A minibinder for a GGDEF domain-containing protein

The starting design is an 86-residue helical minibinder that rests mainly on its third helix, with further contacts from its fourth. Its target is a GGDEF domain-containing protein, possibly just one domain of it, from unclassified Candidatus Tectomicrobia. All structures and binding effects here are computed rather than measured, and may be mistaken.

Target sequence: MDCEVPAAWVNLIDEESGLYNRLHLVHFLTEAFARARRYGGPLSCVLFRVSWWRGLEEIGAPPAEAVSALGRFLLLGVREGDILGRWSDREFLLVAPSTGREDAGRCRKKILDRLAGEPLKLEGGLSVSIRAGEAGLPEDGERLRYPEDLPLLAHERLAAPR

Starting design: REEELKELKESLEELKENIPEDPEERKLYEEQIKFIEKMIKKFEAGDESAFELTPEDLRMLFKMYRSPNPIIKKVTLALLALLNNR

A model of the two together, with the target as the first chain:
């Protein structure tokens, strides 16, 4: 089965989630960080780590349709100018230029509150839970020297529930 | 994919042929080559940990992505193509 999408589009999109892929996230984050350093403006990211469940049992590989539904759900919280993509098999990264960590935290909260109030419609007793962490300039400036420090610091904060 | 892995191996060989003589630059290039060789071995073995980068590996990936050297950039883009295609 051949994809009819131009090669350039395939290199930007994670087909399972419908979100940007890791290559685009690396590029966007690198450029956004350089701009934030040059102009002194705020920049943040939110890392979402998901766990999939069937009943009380955590499963390793959800159906592709569940990943696609999660991708659409997360996109509802994304503003113009922000980029959302798949960071790894179970992680998604929001990169938000001109947005400090406090504002990114409000975005994270809105997304998670929406999931709690309007759970995804998933087949067969499948459900998802999401943990999230955020990092940003200027608030974390002493810890953010390189663009990858943003997702790394956000990842550290996944283990510390609010 | 086999095609992306072939491209990564070919770009790595190009990098090996272009190591600078300066001792500090040479050391960095050798670290980058070692990192790419590790990733190639993981992909060849079907090792799923290839797709879950450690913090140290993520830092190396970004460092290579920021390189002004077009050969290093080509290697990095080939690796990223593999990381996107589980």
């Amino acid at each position: 089965m051949d994809c009819e999408v131009p090669a350039a589009w395939v290199n930007l999109i994670d087909e399972e989630s419908g979100l940007y892929n890791r290559l685009h996230l690396v590029h966007f984050l690198t450029e956004a960080f350089a701009r934030a350093r040059r102009y002194g403006g705020p920049l943040s990211c939110v890392l979402f780590r998901v766990s999939w469940w069937r009943g009380l049992e955590e499963i390793g590989a959800p159906p592709a349709e569940a990943v696609s539904a999660l991708g659409r759900f997360l996109l509802l919280g994304v503003r113009e100018g922000d980029i959302l993509g798949r960071w790894s098999d179970r992680e998604f990264l929001l990169v938000a230029p001109s947005t400090g960590r406090e504002d990114a935290g409000r975005c994270r909260k809105k997304i998670l509150d929406r999931l709690a109030g309007e759970p995804l419609k998933l087949e067969g007793g499948l459900s998802v839970s999401i943990r999230a962490g955020e990092a940003g300039l200027p608030e974390d400036g002493e810890r953010l020297r390189y663009p990858e420090d943003l997702p790394l610091l956000a990842h550290e904060r996944l283990a510390a529930p609010r | 994919r086999e095609e992306e892995l072939k491209e990564l191996k070919e770009s790595l060989e190009e990098l090996k042929e272009n190591i600078p003589e300066d001792p500090e630059e040479r050391k960095l290039y050798e670290e980058q080559i070692k990192f790419i060789e590790k990733m190639i071995k993981k992909f060849e073995a079907g090792d799923e940990s290839a797709f879950e980068l450690t913090p140290e590996d993520l830092r190396m990936l970004f460092k290579m992505y920021r390189s002004p050297n077009p050969i290093i950039k080509k290697v990095t883009l080939a690796l990223l193509a593999l990381l996107n295609n589980r």

Along the binder's third helix, Pro55, Leu58, Phe62 and Tyr65 cover a largely nonpolar stretch of the target running from Leu152 past Trp87 to Val26, while Arg59 and Arg66 pair with target Asp149 and Glu148. The fourth helix meets target Asn21, Arg22 and Leu23, and binder Arg86 pairs with target Asp89. All mutations are in the binder. Each mutant is made from and compared with the parent sequence, the best design up to that point.

1. What follows from E52G, R59Y, F62K and Y65Q? Glu52 grazes target Ser88 and Asp89, Arg59 pairs with Asp149, Phe62 lies among Val26, Leu29, Trp87 and Pro147, and Tyr65 hydrogen-bonds to His27. Predicted binding is sharply reduced. No reliable complex emerges, perhaps because a charge enters a nonpolar patch just as a salt bridge is removed.

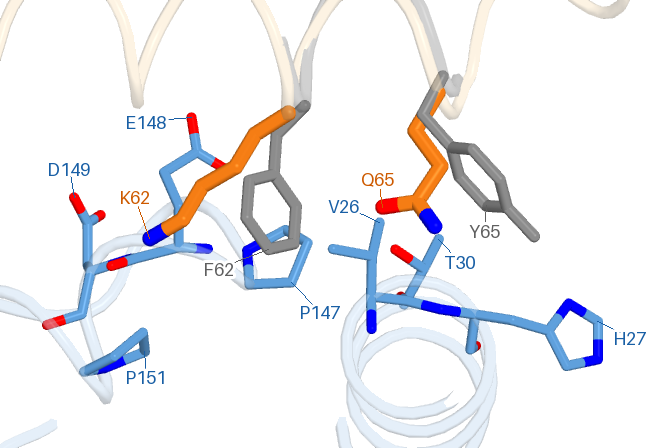
F62K and Y65Q laid onto the parent's pose near target Val26, His27 and Glu148, with old side chains gray, new ones orange and target residues blue. In every panel, a dashed line is a polar contact in that particular model; a bond that most other predictions lack is treated as absent in the text.

2. How do L5I, T76F and L77E fare? Leu5 and Thr76 have no lasting target contact, and Leu77 brushes target Leu23. The mutant is a poorer predicted binder. Phe76 reaches Leu23, but Glu77 finds no partner and binder Asn84 loses its contact with target Asn21. A carboxylate probably suits the surroundings of Leu23 badly.

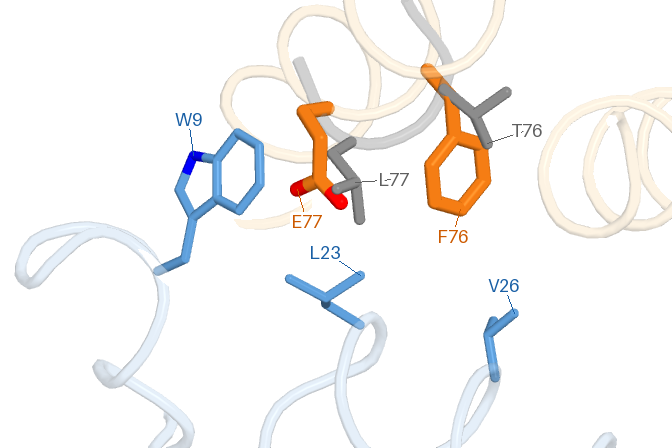
L77E and T76F with target Trp9, Leu23 and Val26.

3. What happens with F62M, Y65L, R66A and S67F? The first three positions span the target from Val26 and His27 to Glu148, while Ser67 is free of it. The set is predicted to be severely damaging. The binder cannot be placed with confidence, plausibly because two rings, a hydrogen bond and a salt bridge go at once.

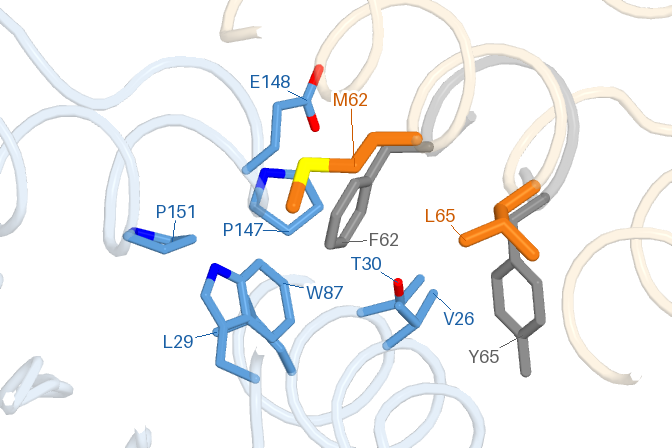
F62M and Y65L laid onto the parent's pose beside target Val26, Trp87 and Pro147.

4. What do E52D, P55E and L80V do? Glu52 lies at the edge of the site, Pro55 rests against target Leu152, and Leu80 against Leu23. Predicted binding is greatly reduced, and the binding mode becomes uncertain. Glu55 would put a charge against a leucine, and β-branched valine favors a helix less than leucine does; either could contribute.

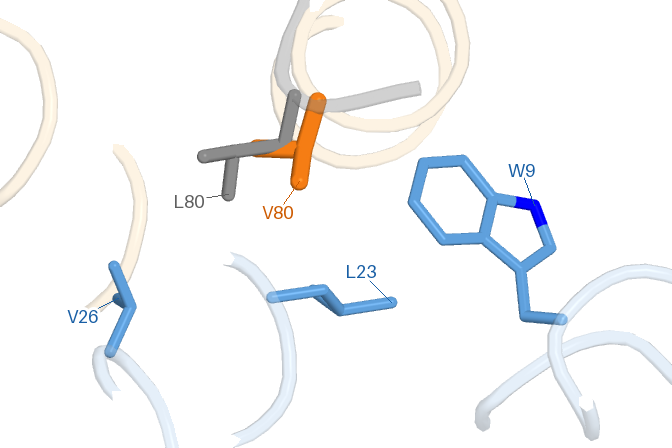
L80V with target Trp9, Leu23 and Val26.

5. What comes of E52K, L58T, F62L and Y65W? Besides peripheral Glu52, these replace Leu58, which touches target Trp87, Glu148 and Leu152, and the two rings over Val26. This is a far poorer predicted binder, with no dependable placement. Shrinking two side chains and enlarging a third may spoil the helix's fit.

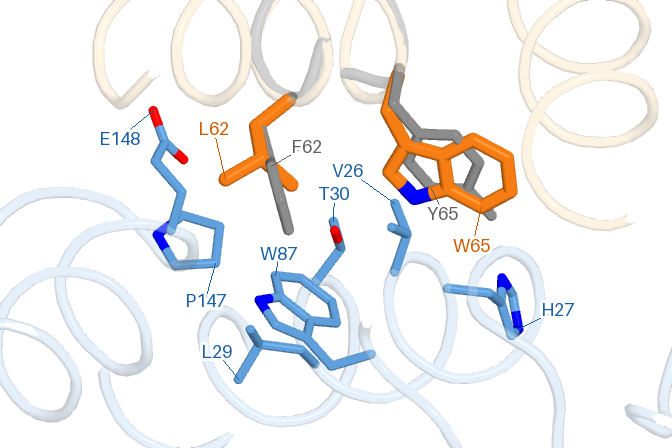
F62L and Y65W laid onto the parent's pose near target Val26, His27 and Trp87.

6. What is the effect of F51M and L77Y? Loop residue Phe51 only skims target Arg22, as Leu77 does Leu23. Predicted binding is improved, and both mutations enter the parent sequence. Tyr77 reaches target Pro6, Trp9 and Leu23, Met51 touches Asp89 and makes a backbone hydrogen bond to Arg22, and binder Glu52 gains a salt bridge with target Arg49. The ring seems to cover nonpolar surface that leucine could not reach, though the loop may matter as much.

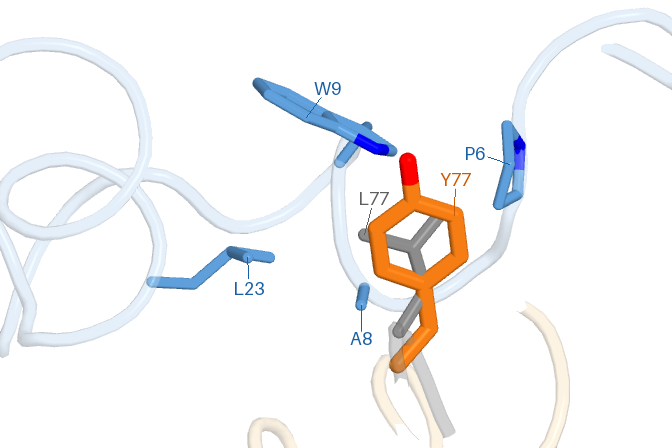
L77Y with target Pro6, Trp9 and Leu23.

7. How do L61Y, L80A and N84D compare? Leu61 makes no regular contact, Leu80 lies against target Arg22 and Leu23, and Asn84 hydrogen-bonds to the backbone of Arg22. The combination is predicted to be advantageous and is carried forward. Tyr61 meets target Val26, Ala80 still touches Leu23, and Asp84 bonds to the Leu23 backbone. Binder Leu53 and Tyr65 gain contacts with Arg22 and Leu23 respectively, while Leu58 leaves Glu148. Alanine may let the helix settle closer, and aspartate is a good acceptor for a backbone amide.

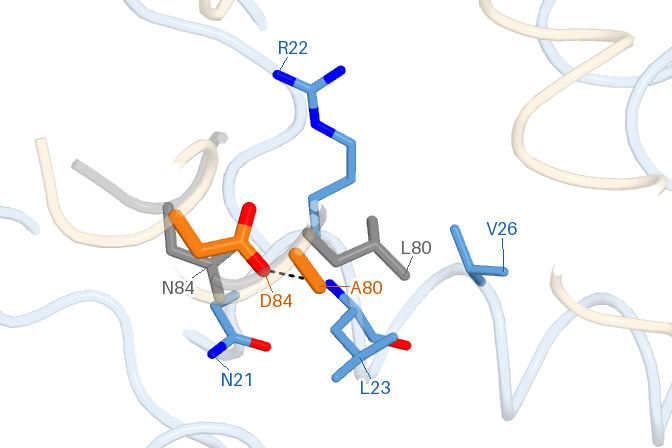
N84D and L80A with target Asn21, Arg22 and Leu23.

8. What about R59W, R66W and A80V? The arginines pair with target Asp149 and Glu148, and Ala80 sits against Leu23. Predicted binding is heavily reduced, and no trustworthy complex forms. Tryptophan cannot replace either salt bridge, and valine may crowd position 80.

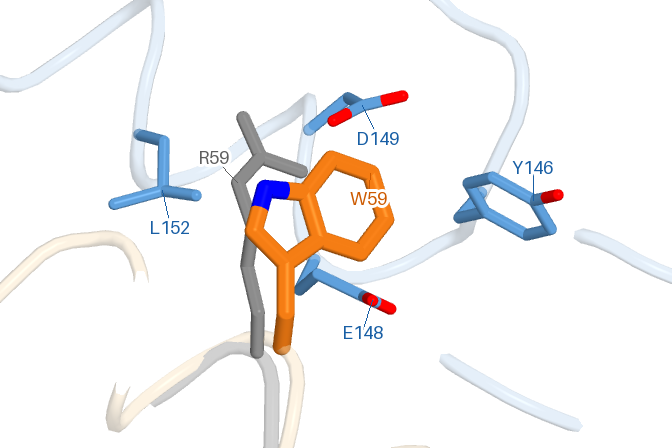
R59W laid onto the parent's pose near target Glu148, Asp149 and Leu152.

9. What results from E7Q, L53I, Y77F and N85D? Glu7 and Asn85 have no stable partner, Leu53 leans on target Arg22, and Tyr77 on Trp9 and Leu23. The mutant is a much poorer predicted binder. Ile53 scarcely reaches Arg22, and Phe77 keeps Leu23 but loses Trp9. The tyrosine hydroxyl may help seat the ring, but these modest losses do not fully explain so large a drop.

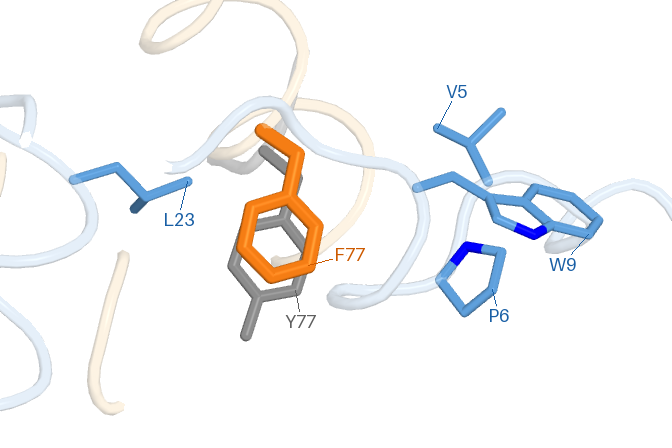
Y77F with target Pro6, Trp9 and Leu23.

10. Where do E7F, E52D, F62M and Y65E lead? Glu7 is off the interface, Glu52 pairs with target Arg49, and Phe62 and Tyr65 cover the area around Val26. Predicted binding is essentially unchanged, so the parent sequence stays. Phe7 finds target Val5 and Trp9, Met62 retains Val26, Pro147 and Glu148, and Glu65 hydrogen-bonds to His27 and Thr30. These may offset Asp52 losing Arg49, Met62 losing Leu29 and Trp87, and binder Tyr61 leaving Val26. Neither ring is indispensable in this setting, so F62M or E52D alone need not explain the earlier losses.

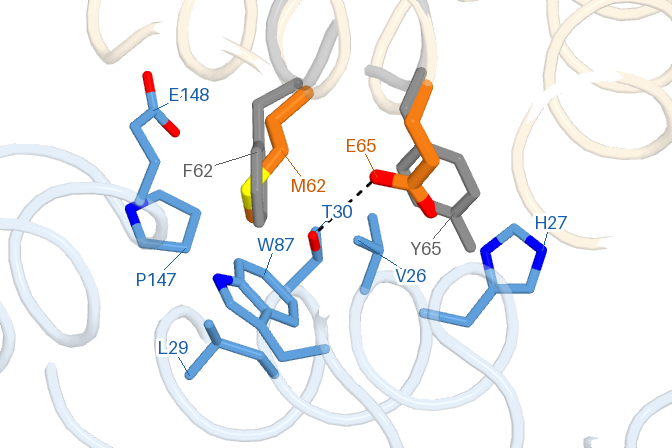
F62M and Y65E with target Val26, His27, Thr30 and Pro147.

11. What do P55E, F62N and Y77M bring? The original residues touch target Leu152, the Val26 patch, and Trp9 with Leu23, respectively. Together the mutations are predicted to be very damaging, leaving the binder's position unresolved. Polar groups at 55 and 62 would face nonpolar surface, a likely cost alongside the loss of the ring at 77.

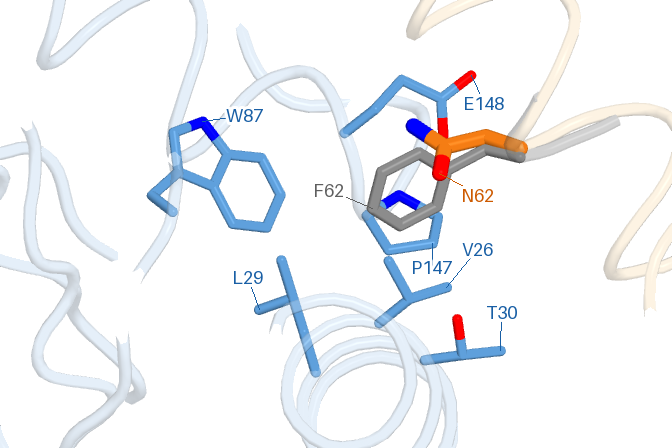
F62N laid onto the parent's pose among target Val26, Leu29 and Trp87.

12. How does the design respond to E7R, E52R, K74N and D84N? Glu7 and Lys74 have no regular partners, Glu52 pairs with target Arg49, and Asp84 bonds to the Leu23 backbone. Predicted binding is reduced. Arg52 pairs with target Asp89 but comes close to the like-charged Arg90, and binder Arg86 loses its own bridge to Asp89. Asn84 lacks the backbone bond. The new salt bridge apparently fails to repay those given up.

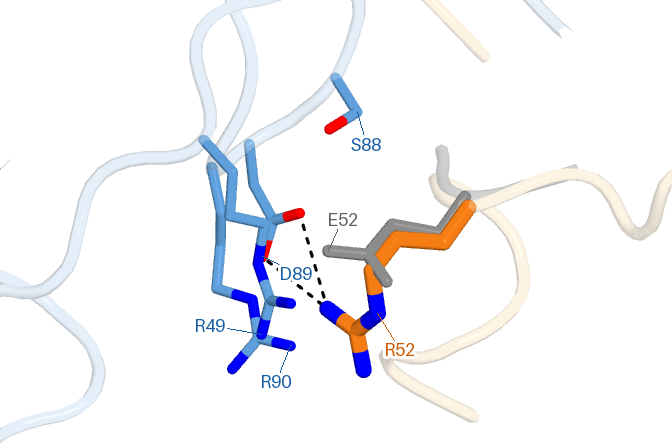
E52R with target Arg49, Asp89 and Arg90.

13. What happens with R59D and Y77W? Arg59 engages target Asp149 and Leu152, and Tyr77 engages Trp9 and Leu23. Predicted binding is strongly reduced, with no credible arrangement of the two chains. Asp59 would face an acidic patch, and the indole at 77 may be too bulky.

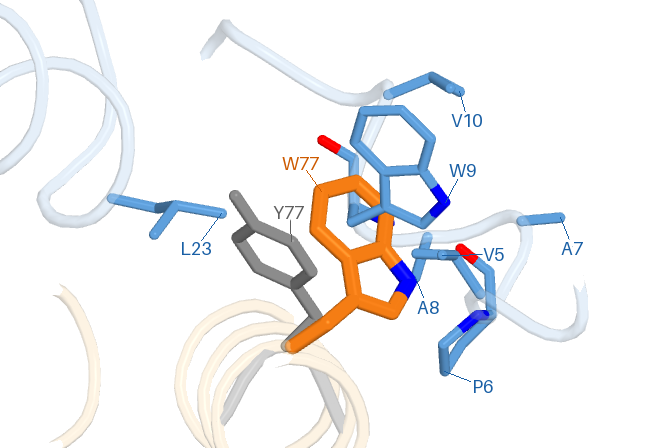
Y77W laid onto the parent's pose beside target Pro6, Trp9 and Leu23.

14. What is the result of R66W, K74P and Y77F? Arg66 pairs with target Glu148, Lys74 has no steady partner, and Tyr77 spans Trp9 and Leu23. This mutant is a far poorer predicted binder. Trp66 turns to target Thr30, binder Arg59 takes up Glu148 and leaves Leu152, and Phe77 again misses Trp9. Proline may also distort the fourth helix.

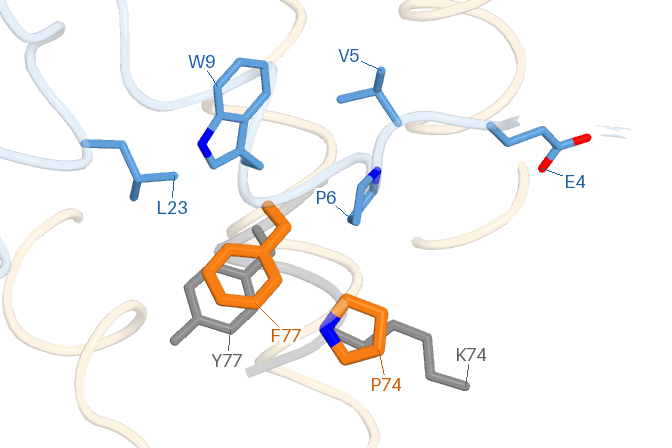
Y77F and K74P with target Pro6, Trp9 and Leu23.

15. How do R1S, E4M, K63R and P68D fare? None of the four original residues holds a steady contact with the target. The mutant is a better predicted binder and becomes the parent sequence. Only Met4 gains a partner, target Trp9, while binder Leu58 regains Glu148. Methionine against an indole is a plausible source of the gain, though the other mutations could act indirectly.

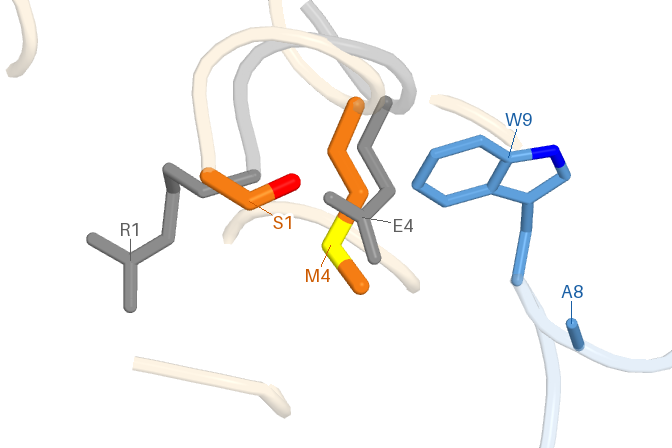
E4M and R1S with target Ala8 and Trp9.

16. What follows from E52A, L53H and R59A? Glu52 pairs with target Arg49, Leu53 lies against Arg22, and Arg59 pairs with Asp149. The set is predicted to be highly damaging. His53 hydrogen-bonds to target Glu91, but Ala52 has no partner and Ala59 only grazes Glu148. The new bond probably cannot replace two salt bridges and the contact with Arg22.

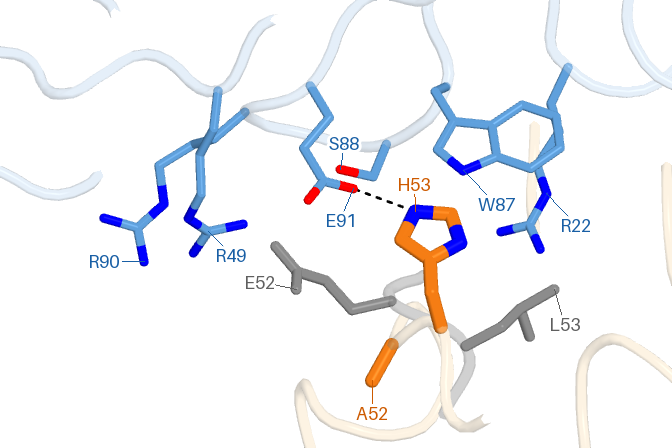
L53H and E52A with target Arg22, Arg49 and Glu91.

The best design is mutant 15, a far better predicted binder than the starting design, with a confidently modelled interface. It carries R1S, E4M, F51M, L61Y, K63R, P68D, L77Y, L80A and N84D.

Final design: SEEMLKELKESLEELKENIPEDPEERKLYEEQIKFIEKMIKKFEAGDESAMELTPEDLRMYFRMYRSDNPIIKKVTYALAALLDNR

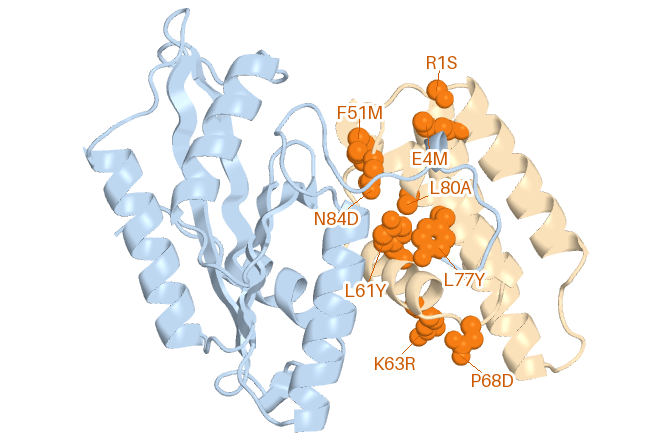
The whole final complex, with the target pale blue, the binder pale orange and side chains that differ from the start as orange spheres.

Because the mutations came in groups, each position's preference is an inference. On the binder's third helix, the predictions favor nonpolar Pro55, Leu58 and Phe62 against the target's Leu152, Trp87 and Val26, with Tyr61 also on Val26 and a hydrogen-bonding residue at 65 for His27. Methionine at 62 and glutamate at 65 are tolerated in one combination. Arginines at 59 and 66 suit the target's Asp149 and Glu148.

Around target Leu23, the predictions favor tyrosine at binder position 77, a small alanine at 80 and aspartate at 84, which in the final model bonds to the Leu23 backbone and pairs with Arg22. Target Trp9 offers nonpolar surface, now met by binder Glu3, Met4 and Ala81 rather than Tyr77. In the binder's loop, Met51 and Leu53 hold target Arg22, and Glu52 complements Arg49.

The predictions disfavor mutants that replace Arg59 or Arg66, put polar side chains at 55 or 62, place valine at 80 or exchange Tyr77, even for another aromatic residue.